User: The target is the BRCT domain of Mycobacterium leprae DNA ligase: SVLPTCEGLTIVVTGSLAGFSRDDAKEAIVARGGKVAGSVSKKIAYVVVGDLPGYKYDKAVELGVPILNEDGFRLLLEQGPPVQQVVD

The starting antibody Fv, with heavy (HC) and light (LC) chains each numbered sequentially, is: VH: EVQLQQSGAELVKPGASVKLSCTASGFTDDKFYLHWVKQRPEQGLEWIGRIDTEDMDTKYDPKFQGKATITADTSSNTAYLQLSSLTSEDTAVYYCARSLPMLYWGQGTTLTVSS VL: DIVLTQSQKFMSTSVGDRVSVTCKASQNVNINLAWYQQKPGQSPKALIYSASLRHSGVPDRFTGSGSGTDFTLTISNVQSEDLAEYFCQQLSSGTRTFGGGTKLEIK

Predicted complex (target, then binder):
Amino acid sequence: SVLPTCEGLTIVVTGSLAGFSRDDAKEAIVARGGKVAGSVSKKIAYVVVGDLPGYKYDKAVELGVPILNEDGFRLLLEQGPPVQQVVD
Amino acid sequence: EVQLQQSGAELVKPGASVKLSCTASGFTDDKFYLHWVKQRPEQGLEWIGRIDTEDMDTKYDPKFQGKATITADTSSNTAYLQLSSLTSEDTAVYYCARSLPMLYWGQGTTLTVSS
Amino acid sequence: DIVLTQSQKFMSTSVGDRVSVTCKASQNVNINLAWYQQKPGQSPKALIYSASLRHSGVPDRFTGSGSGTDFTLTISNVQSEDLAEYFCQQLSSGTRTFGGGTKLEIK
Repeated sequence: SVLPTCEGLTIVVTGSLAGFSRDDAKEAIVARGGKVAGSVSKKIAYVVVGDLPGYKYDKAVELGVPILNEDGFRLLLEQGPPVQQVVD
Repeated sequence: EVQLQQSGAELVKPGASVKLSCTASGFTDDKFYLHWVKQRPEQGLEWIGRIDTEDMDTKYDPKFQGKATITADTSSNTAYLQLSSLTSEDTAVYYCARSLPMLYWGQGTTLTVSS
Repeated sequence: DIVLTQSQKFMSTSVGDRVSVTCKASQNVNINLAWYQQKPGQSPKALIYSASLRHSGVPDRFTGSGSGTDFTLTISNVQSEDLAEYFCQQLSSGTRTFGGGTKLEIK
């Protein structure tokens, strides 16, 4: 079993990842409670960017959606989003 | 096989306006960002602005607000850069480029503003 | 505006060497930084995006690194065809800006 590190997150993957096929990346996200979307909007939690990312990468940059490279994606899958240390 | 073909060199007088074009071929994407970049030897590369062809939204560097107008015609796969109130400072090579980062570049159009 | 500073305007090196071109941003741009190569008389060519990702067809001797404000383009095993000017560009939301460029000469 895997931890639900992507629970409540909608994620877009664009471009080619070295260590994941497109299907592998989708399965990894879904297995951890996340959803995969085909287009970028402000409701997207992260855009994972591989090689030759195209319009989705451009849109993420324009909208200020957080961008992860492959290492960041692996970290997200393992640990979930960074813990925000506010309001103690 | 993908190509951005820019219009030819222009020689214009101060105070005039000019409209440069950039025509795309070989691309399969139906949506894209197209950018215009100015290059002078002493100034390097300067981003002018870009258009998002999904909704024709434009953004400009503040230095080019009021100087530059970017438009696009998707039926002809052509983007345009209009420069108004030309001065000698507008003498430069102008490039169109597509995608972020700017992966595909046109060949450049030389604009000379001279009395 | 975000200012990108390439403090080395000129660099000289030899075939086979390793050279590093630096770029410093005035504000945090996360990994939203690209590198371009421009050979004399040619249009710029994209090398690196997202700070460290090579575009397809770019030799693996070109390596981008850094995040936040300090970025480096490293060229290992320099070749004679690497004679060019190199520019960084920030891609953070809002405006886009280029660094002033670094001209690499090969002895």

Model: All structures and binding effects here are predicted by computation, not measured in a laboratory.

User: The first trial combines HC D29E, L100F and P101G. Asp29 has no steady contact, Leu100 packs on target Tyr57 and hydrogen-bonds through its backbone to Asp58, and Pro101 grazes Tyr57. Do these substitutions reduce binding?

Model: No, they increase predicted binding, making this the incumbent. Phe100 keeps the old contacts and adds target Val49 and Pro53, plausibly filling a hydrophobic patch. Gly101, with the backbone NH that proline lacks, hydrogen-bonds to Asp58. Glu29 bonds to the Tyr55 backbone but lies near the like-charged Asp58. Their separate contributions are unknown.

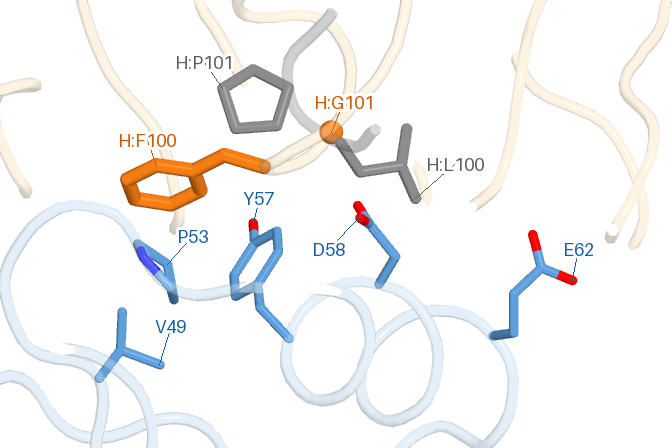
HC L100F and P101G near target Val49, Pro53, Tyr57 and Asp58, with old side chains gray, new ones orange and target residues blue. Dashes in these pictures mark polar contacts in a single prediction; the text counts only contacts that most of the models share.

User: LC Leu53 rests against target Asn69. Any binding benefit from L53F?

Model: Yes, a predicted benefit, and it is carried forward. Phe53 still meets Asn69, perhaps offering a broader surface, although HC Glu29 loses its hydrogen bond.

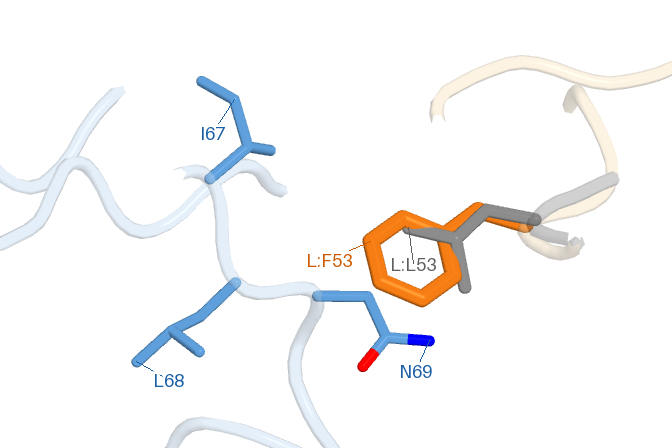
LC L53F beside target Ile67, Leu68 and Asn69.

User: HC Lys31 packs on target Tyr55, and HC Phe100 on Val49, Pro53 and Tyr57. Do K31L and F100M make the binder stick better?

Model: No, predicted binding is far worse. Leu31 retains Tyr55, but HC Glu54 stops packing there. Met100 lies against target Leu52 and Pro53, abandoning Val49 and Tyr57. A flexible chain may replace the ring poorly, though K31L could contribute.

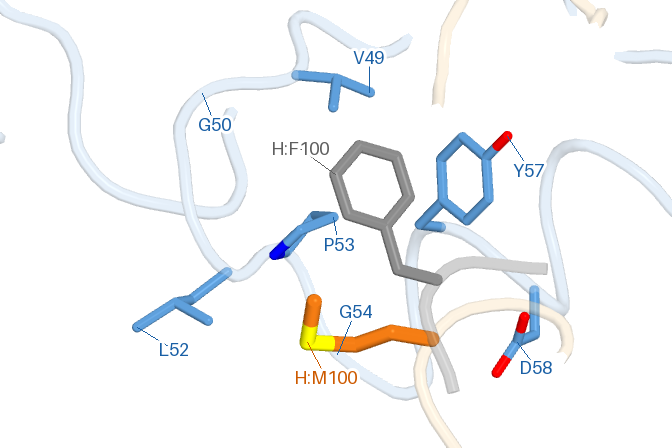
HC F100M near target Val49, Leu52, Pro53 and Tyr57.

User: HC Tyr33 contacts target Tyr55, Asp58, Lys59 and Glu62, while HC Glu54 packs and hydrogen-bonds with Tyr55. Weaker or stronger with Y33I and E54H?

Model: Neither, by prediction, so the incumbent stays. Ile33 loses target Lys59, His54 packs without the hydrogen bond, and HC Lys59 loses its salt bridge to Glu62. Those contacts may be dispensable.

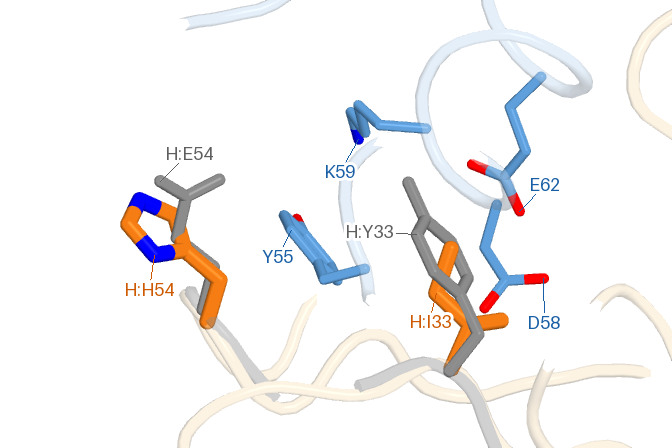
HC Y33I and E54H near target Tyr55, Asp58, Lys59 and Glu62.

User: Next, HC Y33M alters that same tyrosine, and LC F53L removes the ring on target Asn69. Label the variant as gain, loss or neutral.

Model: A predicted loss. Both replacements keep their partners, so contacts alone don't explain it. Reversing the favorable L53F substitution probably accounts for at least part.

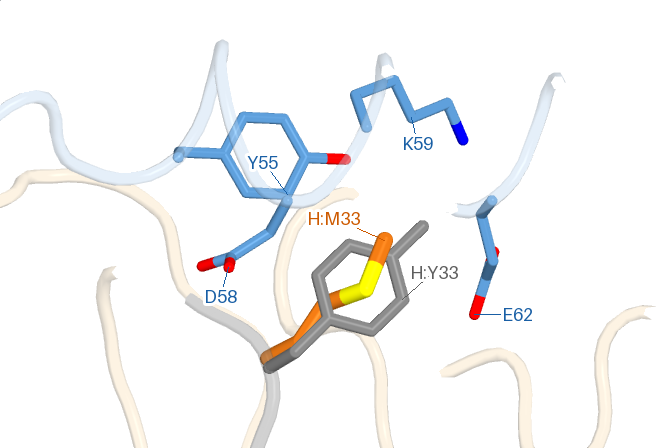
HC Y33M near target Tyr55, Asp58, Lys59 and Glu62.

User: Take HC Y33F, F100L and G101E. Tyr33 lies along the target helix, Phe100 covers the hydrophobic patch, and Gly101 bonds to target Asp58. If built, would this beat the incumbent?

Model: Probably not; it is predicted to fall far short. Phe33 keeps its partners, but Leu100 leaves the patch for Asp58, and Glu101 loses the backbone bond and only brushes Tyr57. The damage likely lies in this HC loop, where an acid near Asp58 could also be repelled.

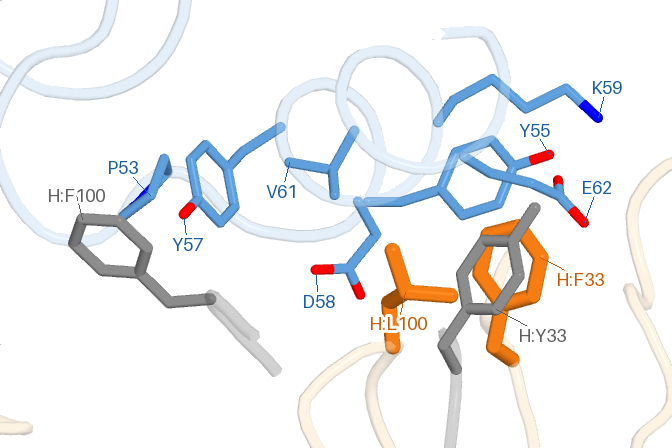
HC Y33F and F100L near target Pro53, Tyr55, Tyr57 and Asp58.

User: HC Phe32 only grazes target Tyr55, and LC Arg96 now only grazes Val61. Do HC F32V and LC R96Y reduce binding?

Model: Yes, the predicted reduction is large. Val32 and Tyr96 make only glancing contacts. HC Tyr33 gains a hydrogen bond to target Glu62, but HC Asp52 approaches that like charge and LC Tyr49 stops packing on Tyr57. The original residues may support the loops or balance charge.

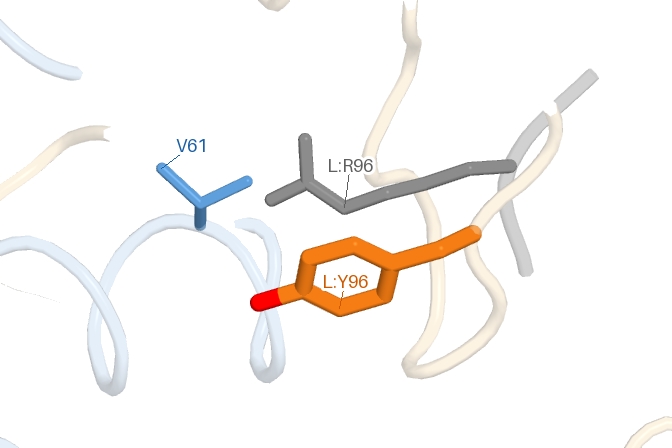
LC R96Y near target Val61.

User: LC Ile31 has no steady contact, and LC Phe53 meets target Asn69. Any benefit from I31T with F53Y?

Model: Yes, predicted binding improves, and both enter the incumbent. Tyr53 spreads across target Ile67, Leu68 and Asn69, where a ring with a polar tip may suit the mixed surface. Thr31 stays out of contact, so tyrosine is the likelier cause, though it isn't isolated.

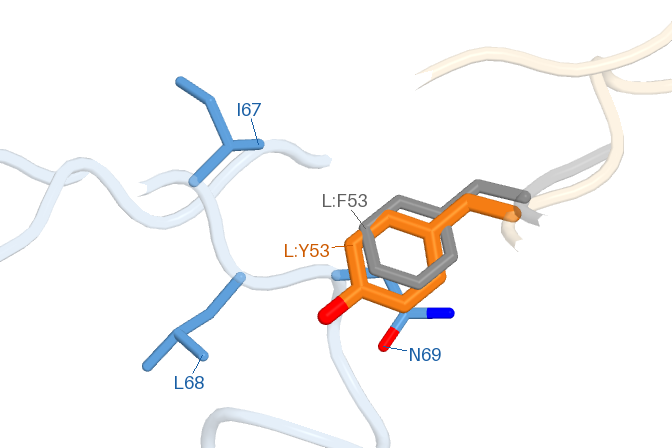
LC F53Y beside target Ile67, Leu68 and Asn69.

User: HC Ser99 brushes target Asp58, HC Phe100 covers its patch, and LC Tyr53 spans Ile67 to Asn69. Do HC S99N and F100P with LC Y53L improve binding?

Model: No, they make predicted binding much worse. Asn99 packs on Asp58 and HC Glu29 gains contacts, but Pro100 keeps only target Pro53, and Leu53 scarcely reaches Val49 and Asn69. Losing both rings probably outweighs the additions.

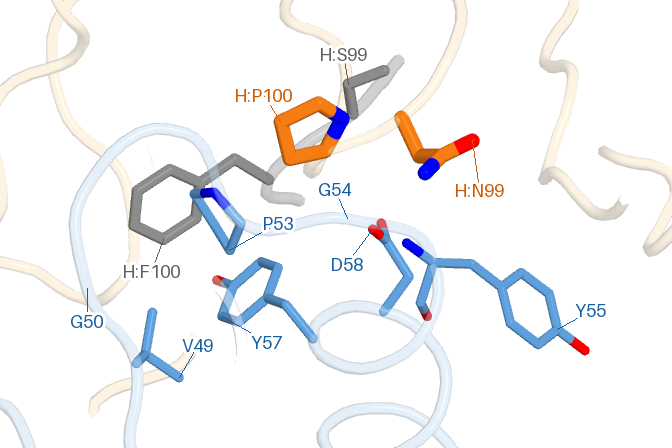
HC F100P and S99N near target Val49, Pro53, Tyr57 and Asp58.

User: HC Glu54 packs and hydrogen-bonds with target Tyr55, and LC Gly94 skims Glu62. Weaker or stronger with HC E54G and LC G94R?

Model: Neither; the prediction is about level, and the incumbent stays. Gly54 hardly reaches Tyr55, and Arg94 finds no steady partner. At target Glu62, HC Tyr33 gains a hydrogen bond while HC Lys59 loses its salt bridge. Again, Glu54 looks replaceable.

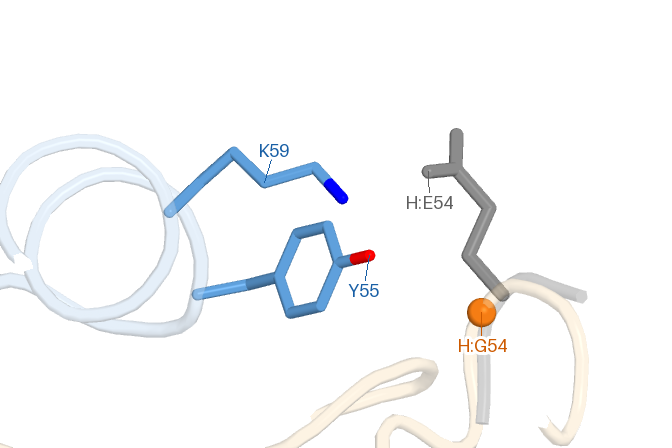
HC E54G near target Tyr55 and Lys59.

User: LC Leu91 packs on target Val61. How would you label LC L91S combined with HC F100P and LC Y53L, which replace the rings on the patch and on Ile67 to Asn69?

Model: A large predicted loss. Ser91 barely meets Val61, Pro100 holds only target Pro53, and Leu53 only Asn69. A salt bridge from LC Arg96 to Glu62 apparently cannot repay the missing packing.

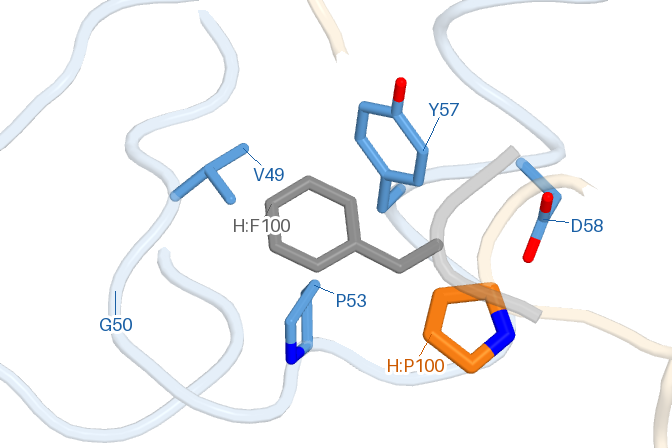
HC F100P near target Val49, Pro53 and Tyr57.

User: LC Tyr49, a framework residue, packs on target Val49 and Tyr57, while LC Ser93 has no steady contact. Would Y49E with S93Q beat the incumbent?

Model: Probably not; it is expected to fall short. Glu49 packs and hydrogen-bonds with Tyr57, but both it and HC Phe100 now miss Val49. Gln93 finds no partner. A charge probably suits this hydrophobic patch less than a ring does.

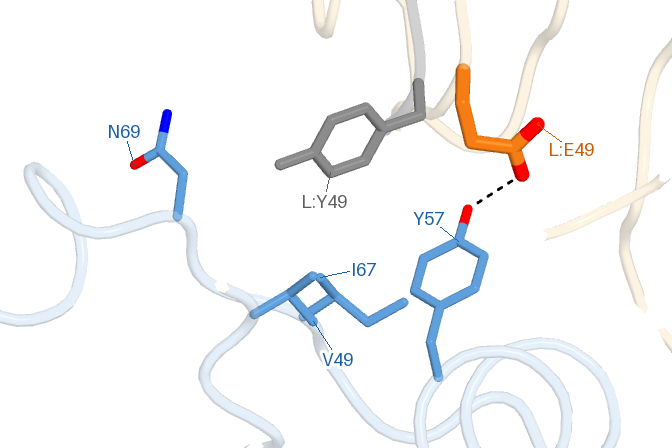
LC Y49E near target Val49 and Tyr57.

User: Do HC F100P and LC Y53L, replacing those two packing rings with no third substitution, reduce binding?

Model: Yes, sharply in the prediction. Pro100 again retains just target Pro53, and Leu53 merely brushes Val49. The pair suffices for a large loss, so the earlier results say little about S99N or L91S.

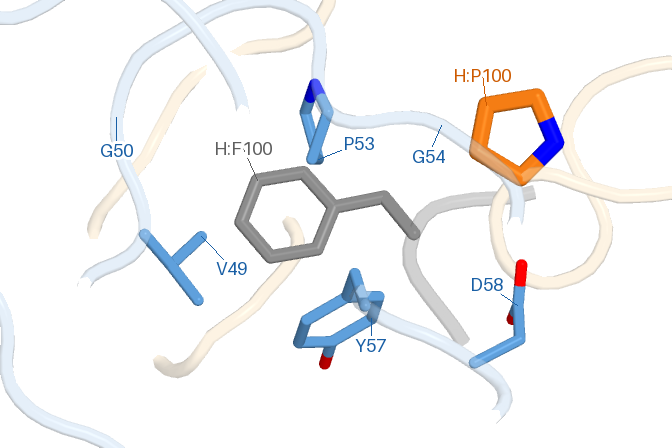
HC F100P with target Val49, Pro53, Tyr57 and Asp58.

User: HC Tyr104 grazes target Leu52, and LC Tyr53 covers Ile67 to Asn69. Any benefit from HC Y104I with LC Y53P?

Model: None. Together they are a major predicted liability. Neither new residue holds a contact, the binder shifts, and HC Phe100 loses target Val49 and Tyr57, despite new hydrogen bonds elsewhere. Proline may distort its loop as well as removing the ring.

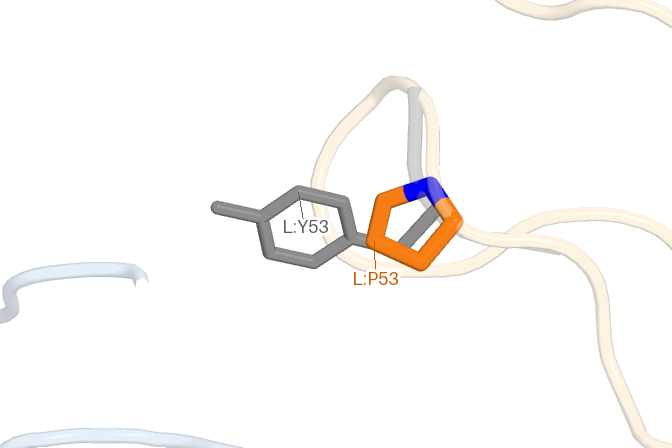
LC Y53P, with the old binder laid onto the new pose and no target residue close enough to draw.

User: HC Phe32 brushes target Tyr55. Does HC F32Y improve binding when LC Y53L replaces the ring on Ile67 to Asn69?

Model: No, predicted binding is worse. Tyr32 remains marginal, while Leu53 keeps only Asn69, the likelier cause. The drop is smaller than with F100P alongside Y53L, suggesting that Phe100 matters in its own right.

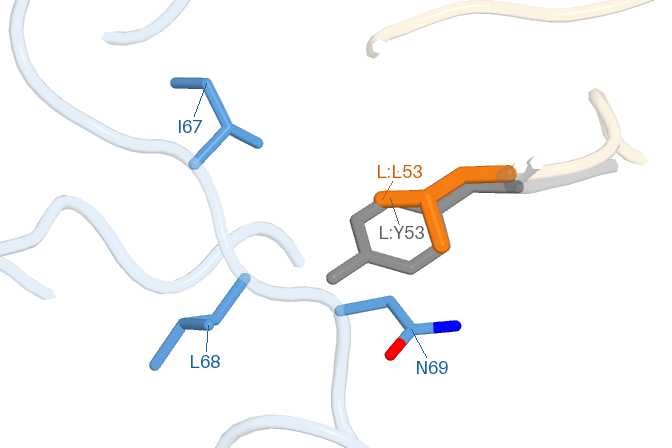
LC Y53L beside target Ile67, Leu68 and Asn69.

User: HC Tyr33 lines the target helix, HC Arg50 forms a salt bridge with target Glu62, and HC Phe100 covers the patch. Weaker or stronger with Y33W, R50K and F100R?

Model: Far weaker, by prediction. No reliable binding arrangement emerges, so new contacts cannot be assigned. Extra bulk at 33, shorter reach at 50 or a charge on the hydrophobic patch could each contribute.

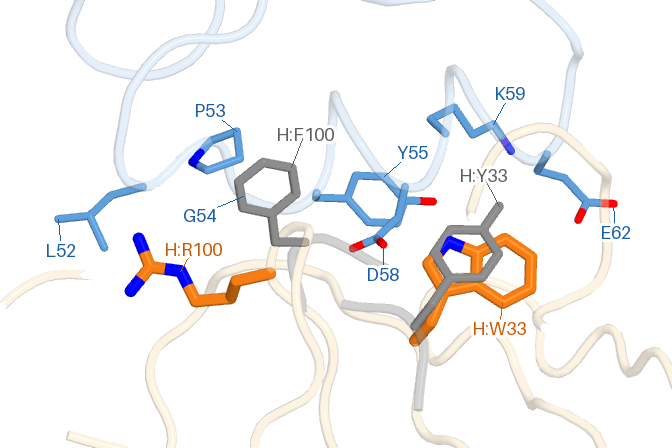
HC Y33W and F100R near target Pro53, Tyr55, Asp58 and Glu62.

User: HC F100A and LC Y53H alter the residues on the patch and on target Ile67 to Asn69. Gain, loss or neutral?

Model: A large predicted loss. Ala100 touches target Pro53 and bonds through its backbone to Asp58, but misses Val49 and Tyr57. His53 packs and hydrogen-bonds with Asn69, leaving Ile67 and Leu68. Polar contacts again seem a poor exchange for broad packing.

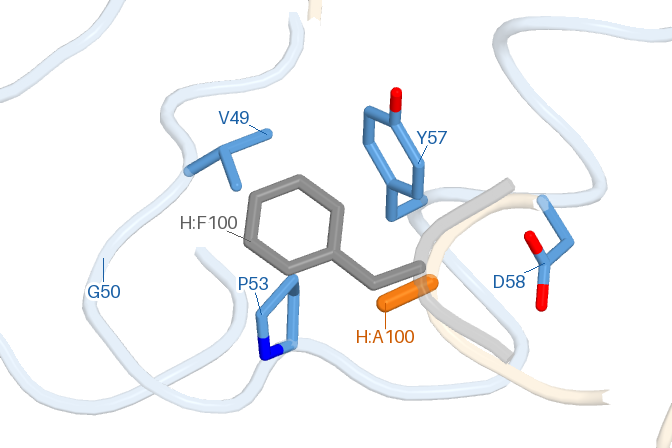
HC F100A near target Val49, Pro53, Tyr57 and Asp58.

User: Which design is best overall, and what does this target want?

Model: The incumbent carrying HC D29E, L100F and P101G with LC I31T and L53Y has far better predicted binding than the start, and a confidently modelled interface: VH: EVQLQQSGAELVKPGASVKLSCTASGFTEDKFYLHWVKQRPEQGLEWIGRIDTEDMDTKYDPKFQGKATITADTSSNTAYLQLSSLTSEDTAVYYCARSFGMLYWGQGTTLTVSS VL: DIVLTQSQKFMSTSVGDRVSVTCKASQNVNTNLAWYQQKPGQSPKALIYSASYRHSGVPDRFTGSGSGTDFTLTISNVQSEDLAEYFCQQLSSGTRTFGGGTKLEIK

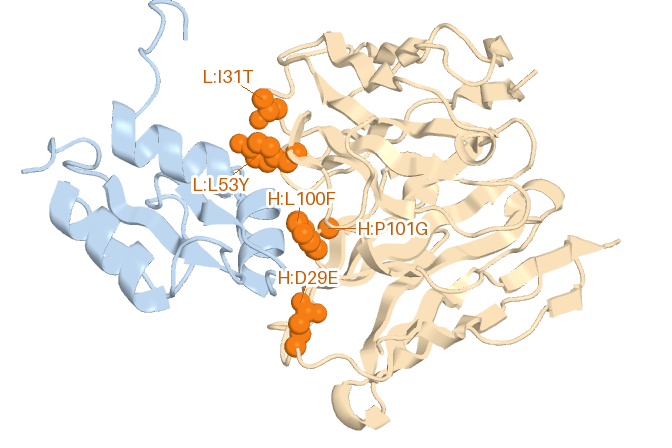
The final complex, with the target pale blue, the binder pale orange and side chains differing from the start as orange spheres.

The predictions favor aromatic packing: phenylalanine at HC 100 over target Val49, Pro53 and Tyr57, tyrosine at LC 49 beside it, and tyrosine at LC 53 across Ile67 to Asn69. They also favor glycine at HC 101, whose backbone bonds to target Asp58.

Along the target helix, the best design keeps HC Tyr33 for packing, LC Leu91 against Val61, HC Asp52 paired with target Lys59, and HC Arg50 and Lys59 paired with Glu62, though none is tested alone. HC 54 appears tolerant, and HC 33 accepts isoleucine alongside E54H.

The predictions argue against smaller, flexible or charged replacements for the rings at HC 100, LC 49 and LC 53, against proline at HC 100 or LC 53, and against assuming that lightly contacting residues such as HC Phe32 and LC Arg96 are free to change.